# Tuning a nanobody against a thioredoxin domain-containing protein

The target, a thioredoxin domain-containing protein from Maricaulis: MIRGVRIAAWIAVVGLAGTIGWRYFLVDHAPPPTPLPNLEMTELAGRQAFDPAAIDGPWLLNVWGSWCAPCHAEHPVLMALRSEGIAIYGLNWRDSADDANQFLDDLGDPFHAVMQDRDNLSVIALGVVGAPETLVILDGQILARWPGPLTADALRQTIYPAIDRALRD

The starting nanobody (VHH): EVQLVESGGGVVQPGGSLRLSCAASGFTFSSSVMSWVRQAPGKGPEWVSWIFYGGALKFYADSVKGRFTISRDNSKNTLYLQMNSLRPEDTALYYCATDNEDIEEVLSSSQGTLVTVSS

Folding the sequences together gives this model.
Amino acid sequence: MIRGVRIAAWIAVVGLAGTIGWRYFLVDHAPPPTPLPNLEMTELAGRQAFDPAAIDGPWLLNVWGSWCAPCHAEHPVLMALRSEGIAIYGLNWRDSADDANQFLDDLGDPFHAVMQDRDNLSVIALGVVGAPETLVILDGQILARWPGPLTADALRQTIYPAIDRALRD
Amino acid sequence: EVQLVESGGGVVQPGGSLRLSCAASGFTFSSSVMSWVRQAPGKGPEWVSWIFYGGALKFYADSVKGRFTISRDNSKNTLYLQMNSLRPEDTALYYCATDNEDIEEVLSSSQGTLVTVSS
């Protein structure tokens, strides 16, 4: 009978303080929600339209443009989030319909629906100053937001905790 | 109650491979984000990898990208970490973790698995 020698973990429960701190400081201390403003949008020809007031459950709003290099870089993350069942809606900003649709045709469409910003009015109302930006929304409230491209840190620290809290409520 | 049991650690030479497993119980595994965390001797915990519900979305620390692969089997409630091209700096106690449970519950059910990379 051959027994494998396992090097026993002599390091006792080292993660306790670190994981307690992570839960109390990162997950449980989210900023308070703010109201989602009225968004001035127009339909994007060839794509499904949406009304923010009609969306049930938590959803993501992604502000993007075909001209936006970091939007290209984050696109695989959006596609993967969609394949995980996360409801994602697009707000296309400062873009022609043809360029926006070509972007989605080339890279895939991660959005449940997508509309175009009208004359910067929706992005001004949101306080968005650059693309991309992702907002987590539930019941007309912005629960969290991440300016810049979605990264592992964005998802772990901000986006996923907000989605997870919203789904538990 | 949440239980996470790590296994698959051992002693391996630089350039070798190991596959870690994490058996999970006491929660809905298929709706939980899972991660691997490691702690080297004398250091604090370091996040290694993270995997979303269905396994399509995965992330890695820069120090392990291209060498480690996280995966999950939701039908078996099991998380995996395939570690290739191992280096001495990968020597650590490896833990799996979930975002869905109280940390104290995880620690009461988790010992970690020791990986030693040495010539």

The site is mostly helical. Target Ala80, Leu81, Ile86, Ala152, Leu155 and Tyr160 offer hydrophobic surface, with Glu84, Asp153, Arg156, Asp164, Arg165 and Arg168 adding charge. Nanobody residues 54 to 57, in CDR2, make backbone hydrogen bonds to target Glu84.

Numbering is sequential along each chain, not by an antibody scheme. Mutated residues are always the nanobody's, and the residues they touch are the target's. All structures and outcomes here are computed predictions, not measurements. Each round mutates the best design so far, called the reference, and is compared with it.

## The aromatic residues in and around CDR2

Round 1 puts methionine in place of Phe52, valine in place of Tyr53, glutamate in place of Asp99 and arginine in place of Glu104. Phe52 lies against Leu81, Glu84, Ile86 and Tyr160. Tyr53 and Asp99 also touch Tyr160, while Glu104 has no steady partner. Predicted affinity falls sharply, and no reliable binding mode emerges. Losing the aromatic rings is a plausible cause, though no mutation is isolated.

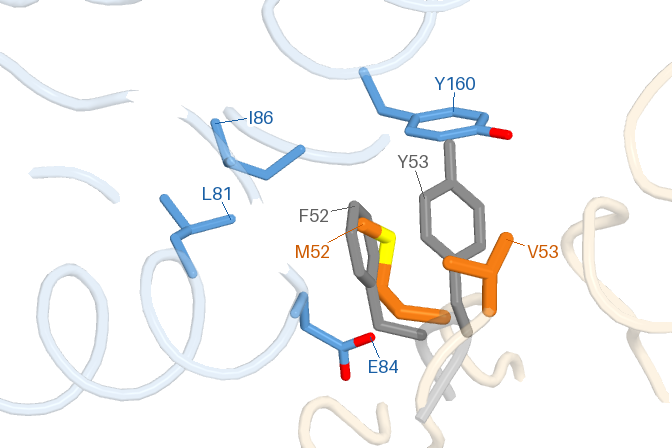
Methionine for Phe52 and valine for Tyr53 (old side chains gray, new orange), with target Leu81, Glu84, Ile86 and Tyr160 in blue. In every panel, a dashed line is a polar contact in that particular model; the text follows the consensus of the predictions, so the two can differ.

Round 2 tries serine in place of Phe52, arginine in place of Gly55, valine in place of Leu57 and tyrosine in place of Asp99. Besides the Phe52 and Asp99 contacts, this involves Gly55's bond to Glu84 and Leu57's packing against Ala80, Leu81 and Leu155. The modelled interface deteriorates badly. The nanobody cannot be placed with confidence, perhaps because too much hydrophobic surface is gone.

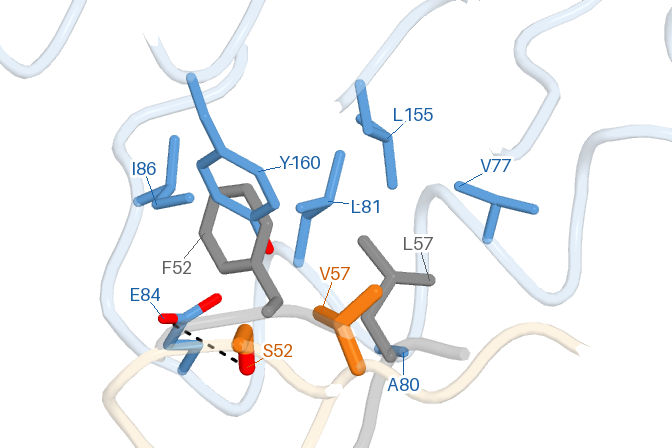
Valine for Leu57 and serine for Phe52, near target Leu81, Glu84, Leu155 and Tyr160.

Round 3 tests tryptophan in place of Phe59, which rests on Ala152 and Leu155. Predicted affinity drops steeply, leaving no dependable pose. The larger ring may not fit among its present neighbours.

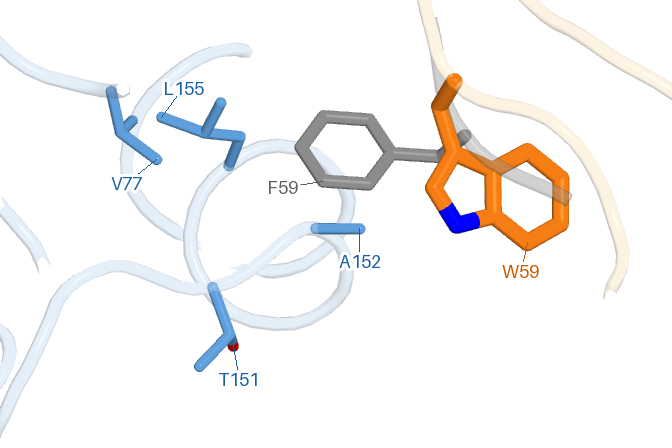
Tryptophan for Phe59, near target Ala152 and Leu155.

## The CDR2 turn around target Glu84

Round 4 puts valine in place of both Ala56, which touches Glu84, and Leu107, which makes no lasting contact. Predicted affinity rises, and this becomes the reference. The pose shifts: Val56 keeps the backbone bond and also reaches Ala80 and Ser83, while nanobody Leu57 now packs against Glu84. Val107 still has no steady partner, so position 56 is the likelier contributor, though the two are not separated.

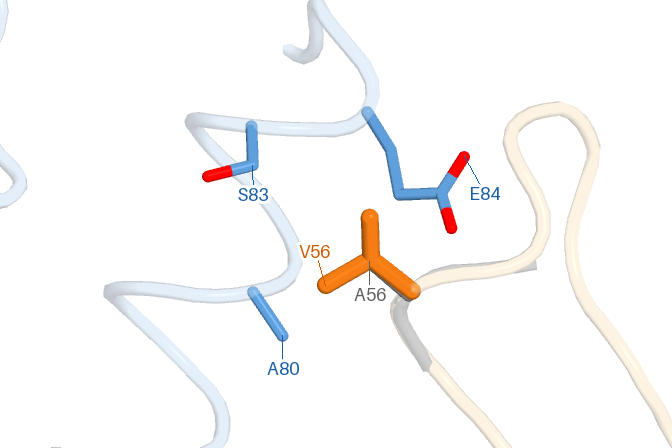
Valine for Ala56, with target Ala80, Ser83 and Glu84.

Round 5 uses alanine in place of Gly55 and isoleucine in place of Leu57. Both old residues make backbone bonds to Glu84, and Leu57 covers Ala80, Leu81 and Glu84. The modelled interface deteriorates severely, with no convincing placement. The turn may need glycine's backbone freedom, or isoleucine's branching may sit badly in this setting.

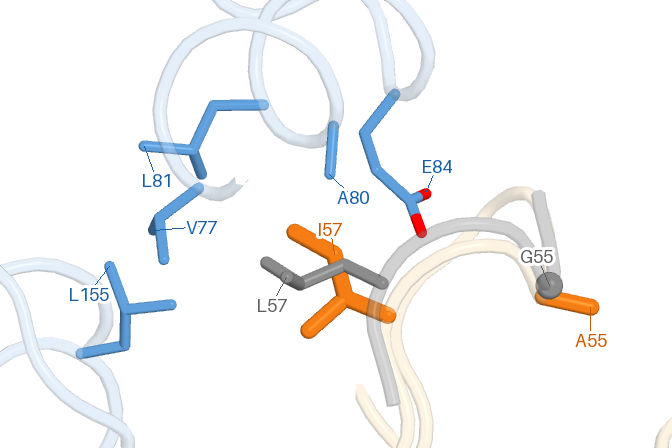
Isoleucine for Leu57 and alanine for Gly55, near target Ala80, Leu81 and Glu84.

Round 6 brings phenylalanine in place of Val33, arginine in place of Tyr53, asparagine in place of Gly54 and tyrosine in place of Val56. Val33 and Tyr53 touch Tyr160, and Tyr53, Gly54 and Val56 bond to Glu84. Predicted affinity falls far, and the pose becomes uncertain. Crowding by the added rings is one possible reason.

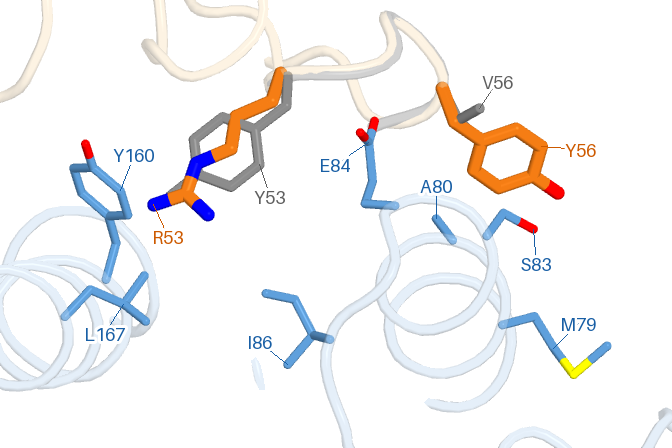
Tyrosine for Val56 and arginine for Tyr53, laid onto the earlier pose near target Ser83, Glu84 and Tyr160.

Round 7 has lysine in place of Gly54, whose contact is a backbone bond to Glu84. The modelled interface improves, and the lysine is carried forward. Lys54 retains the bond and also lies against Glu84. Its positive charge may suit that acidic neighbour, although no salt bridge appears.

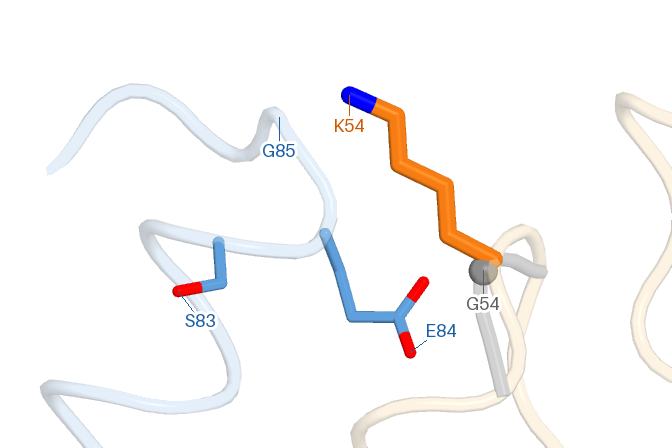
Lysine for Gly54, with target Ser83, Glu84 and Gly85.

Round 8 combines alanine in place of Val56 with isoleucine in place of Leu57. Together the old residues cover Ala80, Leu81, Ser83 and Glu84. There is a large fall in predicted affinity. Ala56 loses Ala80 and Ser83, yet Ile57 adds Leu155 and nanobody Tyr53 gains Ile86, so the contacts do not explain the size of the loss.

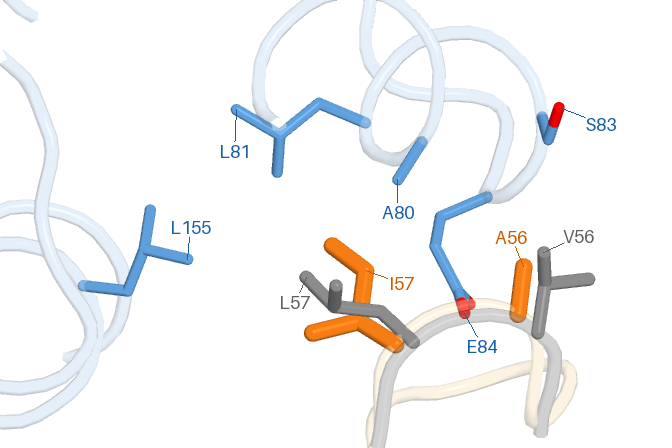
Isoleucine for Leu57 and alanine for Val56, with the old binder laid onto the new pose near target Ala80, Ser83, Glu84 and Leu155.

## The helical face from target Ala152 to Tyr160, and its neighbours

Round 9 puts alanine in place of Val33, which leans on Tyr160. Predicted affinity is essentially unchanged, and the reference stays. Ala33 keeps that contact and adds a backbone bond to Tyr160. Elsewhere in the nanobody, Trp50 leaves Leu155, and Asp99 loses both a hydrogen bond to Tyr160 and an unfavourable closeness to Asp164. The gains and losses may cancel.

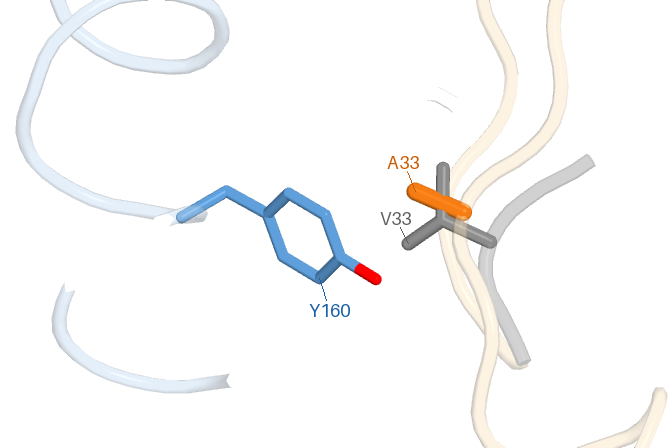
Alanine for Val33, beside target Tyr160.

Round 10 joins alanine in place of Val33, isoleucine in place of Leu57, tryptophan in place of Phe59 and asparagine in place of Thr98. Val33 touches Tyr160, Leu57 the patch around Leu81, and Phe59 Ala152 and Leu155, while Thr98 has no regular partner. Predicted affinity rises, and all four mutations enter the reference.

Ala33 bonds to Tyr160, and Ile57 extends to Ala152 and Leu155. Trp59 lies against Ala152, Asp153 and Arg156 and hydrogen-bonds to Asp153, while Asn98 makes no steady contact. Nanobody Glu101 gains a salt bridge to Arg165, Trp47 leaves Arg156, and Asp99 changes as in round 9. Ile57 and Trp59 have so far appeared only in losing designs, so they may work as a pair, with isoleucine covering the Leu155 surface that tryptophan vacates.

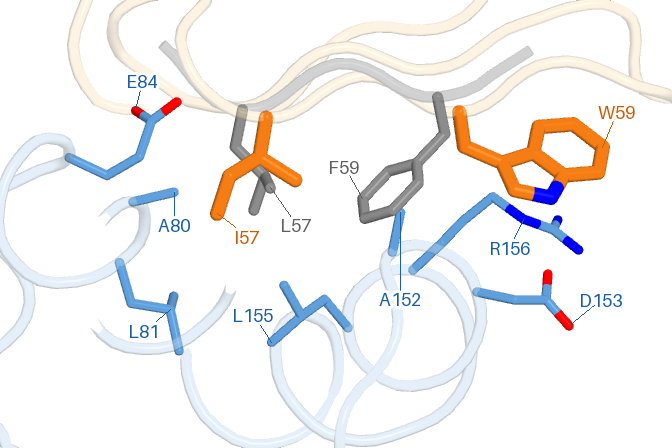
Isoleucine for Leu57 and tryptophan for Phe59, near target Leu81, Ala152, Asp153, Leu155 and Arg156.

Round 11 tests alanine in place of Val56, which touches Ala80, Ser83 and Glu84. The modelled interface holds about level, and the reference keeps valine. Ala56 retains only its Glu84 contacts, so valine's extra packing seems dispensable in this background.

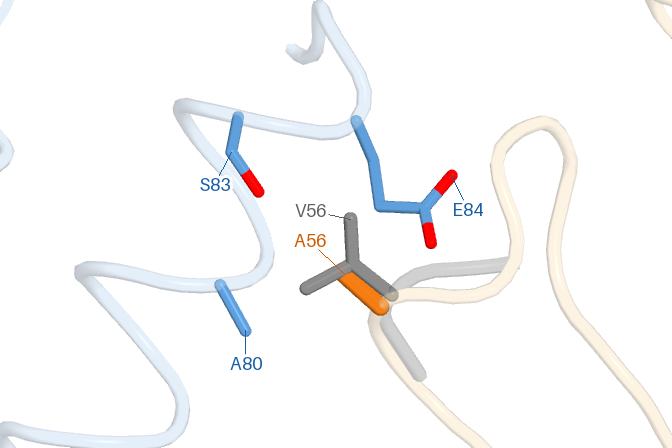
Alanine for Val56, with target Ala80, Ser83 and Glu84.

Round 12 puts phenylalanine in place of Trp59, the partner of Ala152, Asp153 and Arg156. Predicted affinity falls heavily. Phe59 touches Ala152, Leu155 and Arg156 but lacks the indole NH that can bond to Asp153. Nanobody Trp47 regains Arg156, while Trp50 loses Leu155, Ile57 loses Ala152 and Glu101 loses Pro161. Read with round 3, this suggests that the preferred ring depends on its surroundings, plausibly position 57.

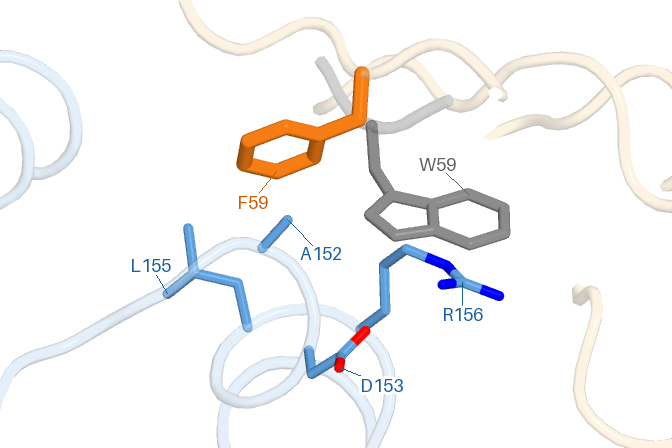
Phenylalanine for Trp59, with target Ala152, Asp153, Leu155 and Arg156.

Round 13 tries glutamine in place of that same Trp59 and aspartate in place of Trp50, which spans Leu155, Arg156 and Tyr160. The modelled interface deteriorates greatly. Asp50 only grazes Arg156 and Tyr160, and Gln59 keeps just Ala152. Nanobody Tyr53 moves from Tyr160 to Ile163, Asp164 and Leu167, and Ala33 loses its backbone bond. Smaller polar side chains probably cannot replace the broad rings.

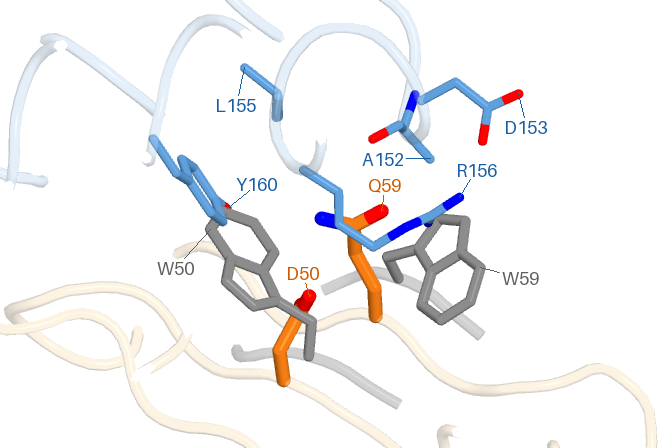
Glutamine for Trp59 and aspartate for Trp50, near target Ala152, Asp153, Leu155, Arg156 and Tyr160.

## The CDR1 edge and the CDR2 turn

Round 14 places tyrosine in place of Ser32, which just brushes Tyr160. Predicted affinity rises, making this the reference. Tyr32 makes only glancing contact with Tyr160, Asp164 and Arg168. A longer side chain with a polar tip may suit this charged edge, but such light contacts explain little.

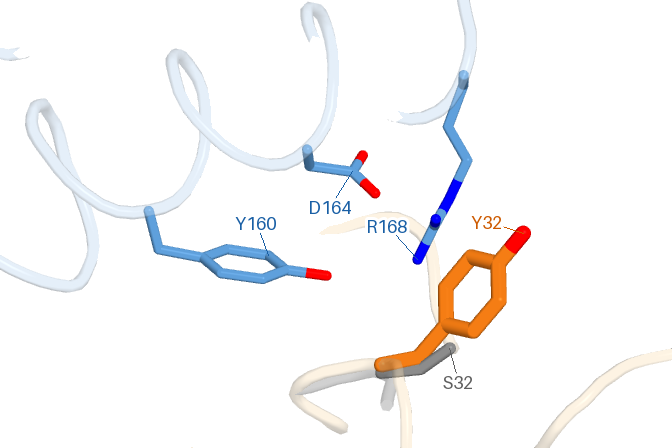
Tyrosine for Ser32, with target Tyr160, Asp164 and Arg168.

Round 15 uses glutamine in place of Tyr32, on that edge, and asparagine in place of Lys54, which bonds and packs with Glu84. Predicted affinity drops sharply, and no trustworthy complex forms in the model. Both mutations remove residues that helped earlier, and either could be responsible.

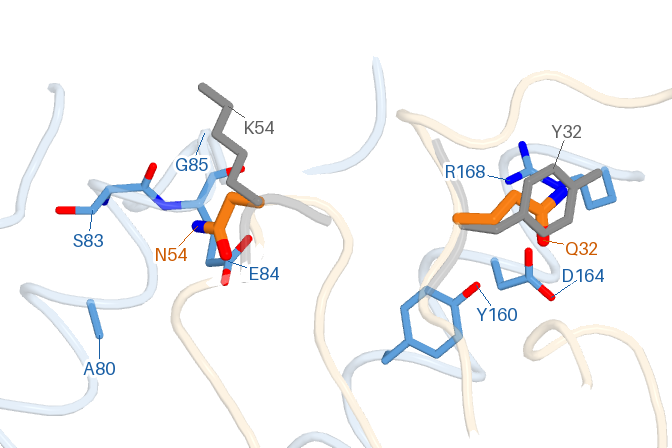
Asparagine for Lys54 and glutamine for Tyr32, laid onto the earlier pose near target Glu84, Tyr160, Asp164 and Arg168.

Round 16 has asparagine in place of Val56, which sits against Ala80, Ser83 and Glu84. The modelled interface deteriorates drastically, with no settled pose. Since alanine is tolerated, lost packing is an unlikely explanation. The polar amide may be costly to bury, or may disturb the turn.

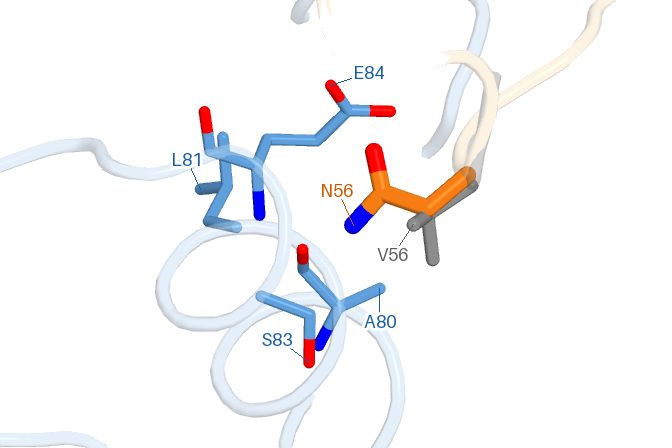
Asparagine for Val56, laid onto the earlier pose near target Ala80, Ser83 and Glu84.

Round 17 puts valine in place of Tyr32, at the charged edge, and glutamate in place of Tyr53, which covers Ile86 and Tyr160. Predicted affinity falls. Val32 only skims Tyr160, while Glu53 keeps Tyr160 and the backbone bond to Glu84 but loses Ile86. Reduced packing and a negative charge near Glu84 could both contribute.

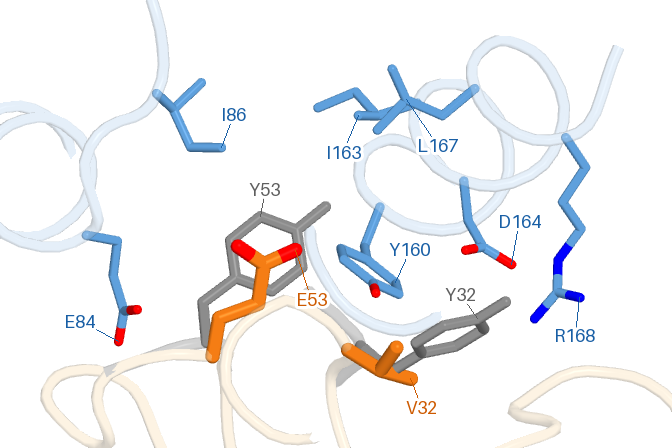
Glutamate for Tyr53 and valine for Tyr32, near target Glu84, Ile86, Tyr160 and Asp164.

## The whole interface

The best design is the reference from round 14, whose confidently modelled interface is far better than the starting one. It carries Tyr32, Ala33, Lys54, Val56, Ile57, Trp59, Asn98 and Val107.

Its sequence: EVQLVESGGGVVQPGGSLRLSCAASGFTFSSYAMSWVRQAPGKGPEWVSWIFYKGVIKWYADSVKGRFTISRDNSKNTLYLQMNSLRPEDTALYYCANDNEDIEEVVSSSQGTLVTVSS

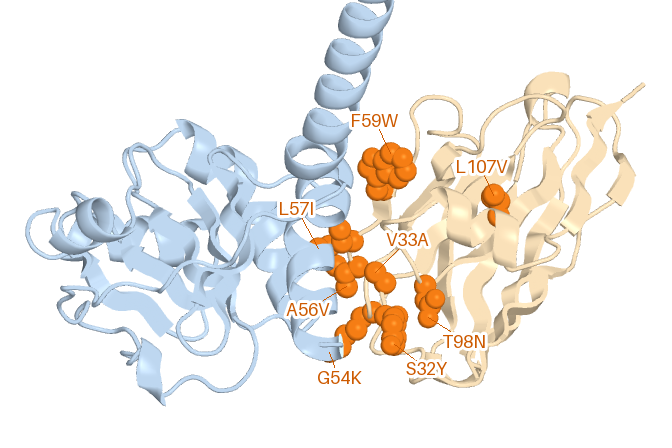
The final complex, with the target pale blue, the nanobody pale orange and the side chains that differ from the start as orange spheres.

The predictions favor a nanobody whose residues 53 to 57 hold target Glu84 through backbone hydrogen bonds, with lysine at 54, glycine retained at 55 and a small nonpolar residue at 56. Around that turn, they favor aromatic Trp50, Phe52 and Tyr53 over the target's hydrophobic surface, although these and Gly55 are only ever changed alongside other residues. Ile57 and Trp59 appear best together, covering target Leu155 and bonding to Asp153, and tyrosine is preferred at 32.

They disfavor trading those aromatic rings for smaller or charged side chains, putting asparagine at 56, and changing either 57 or 59 without regard to the other.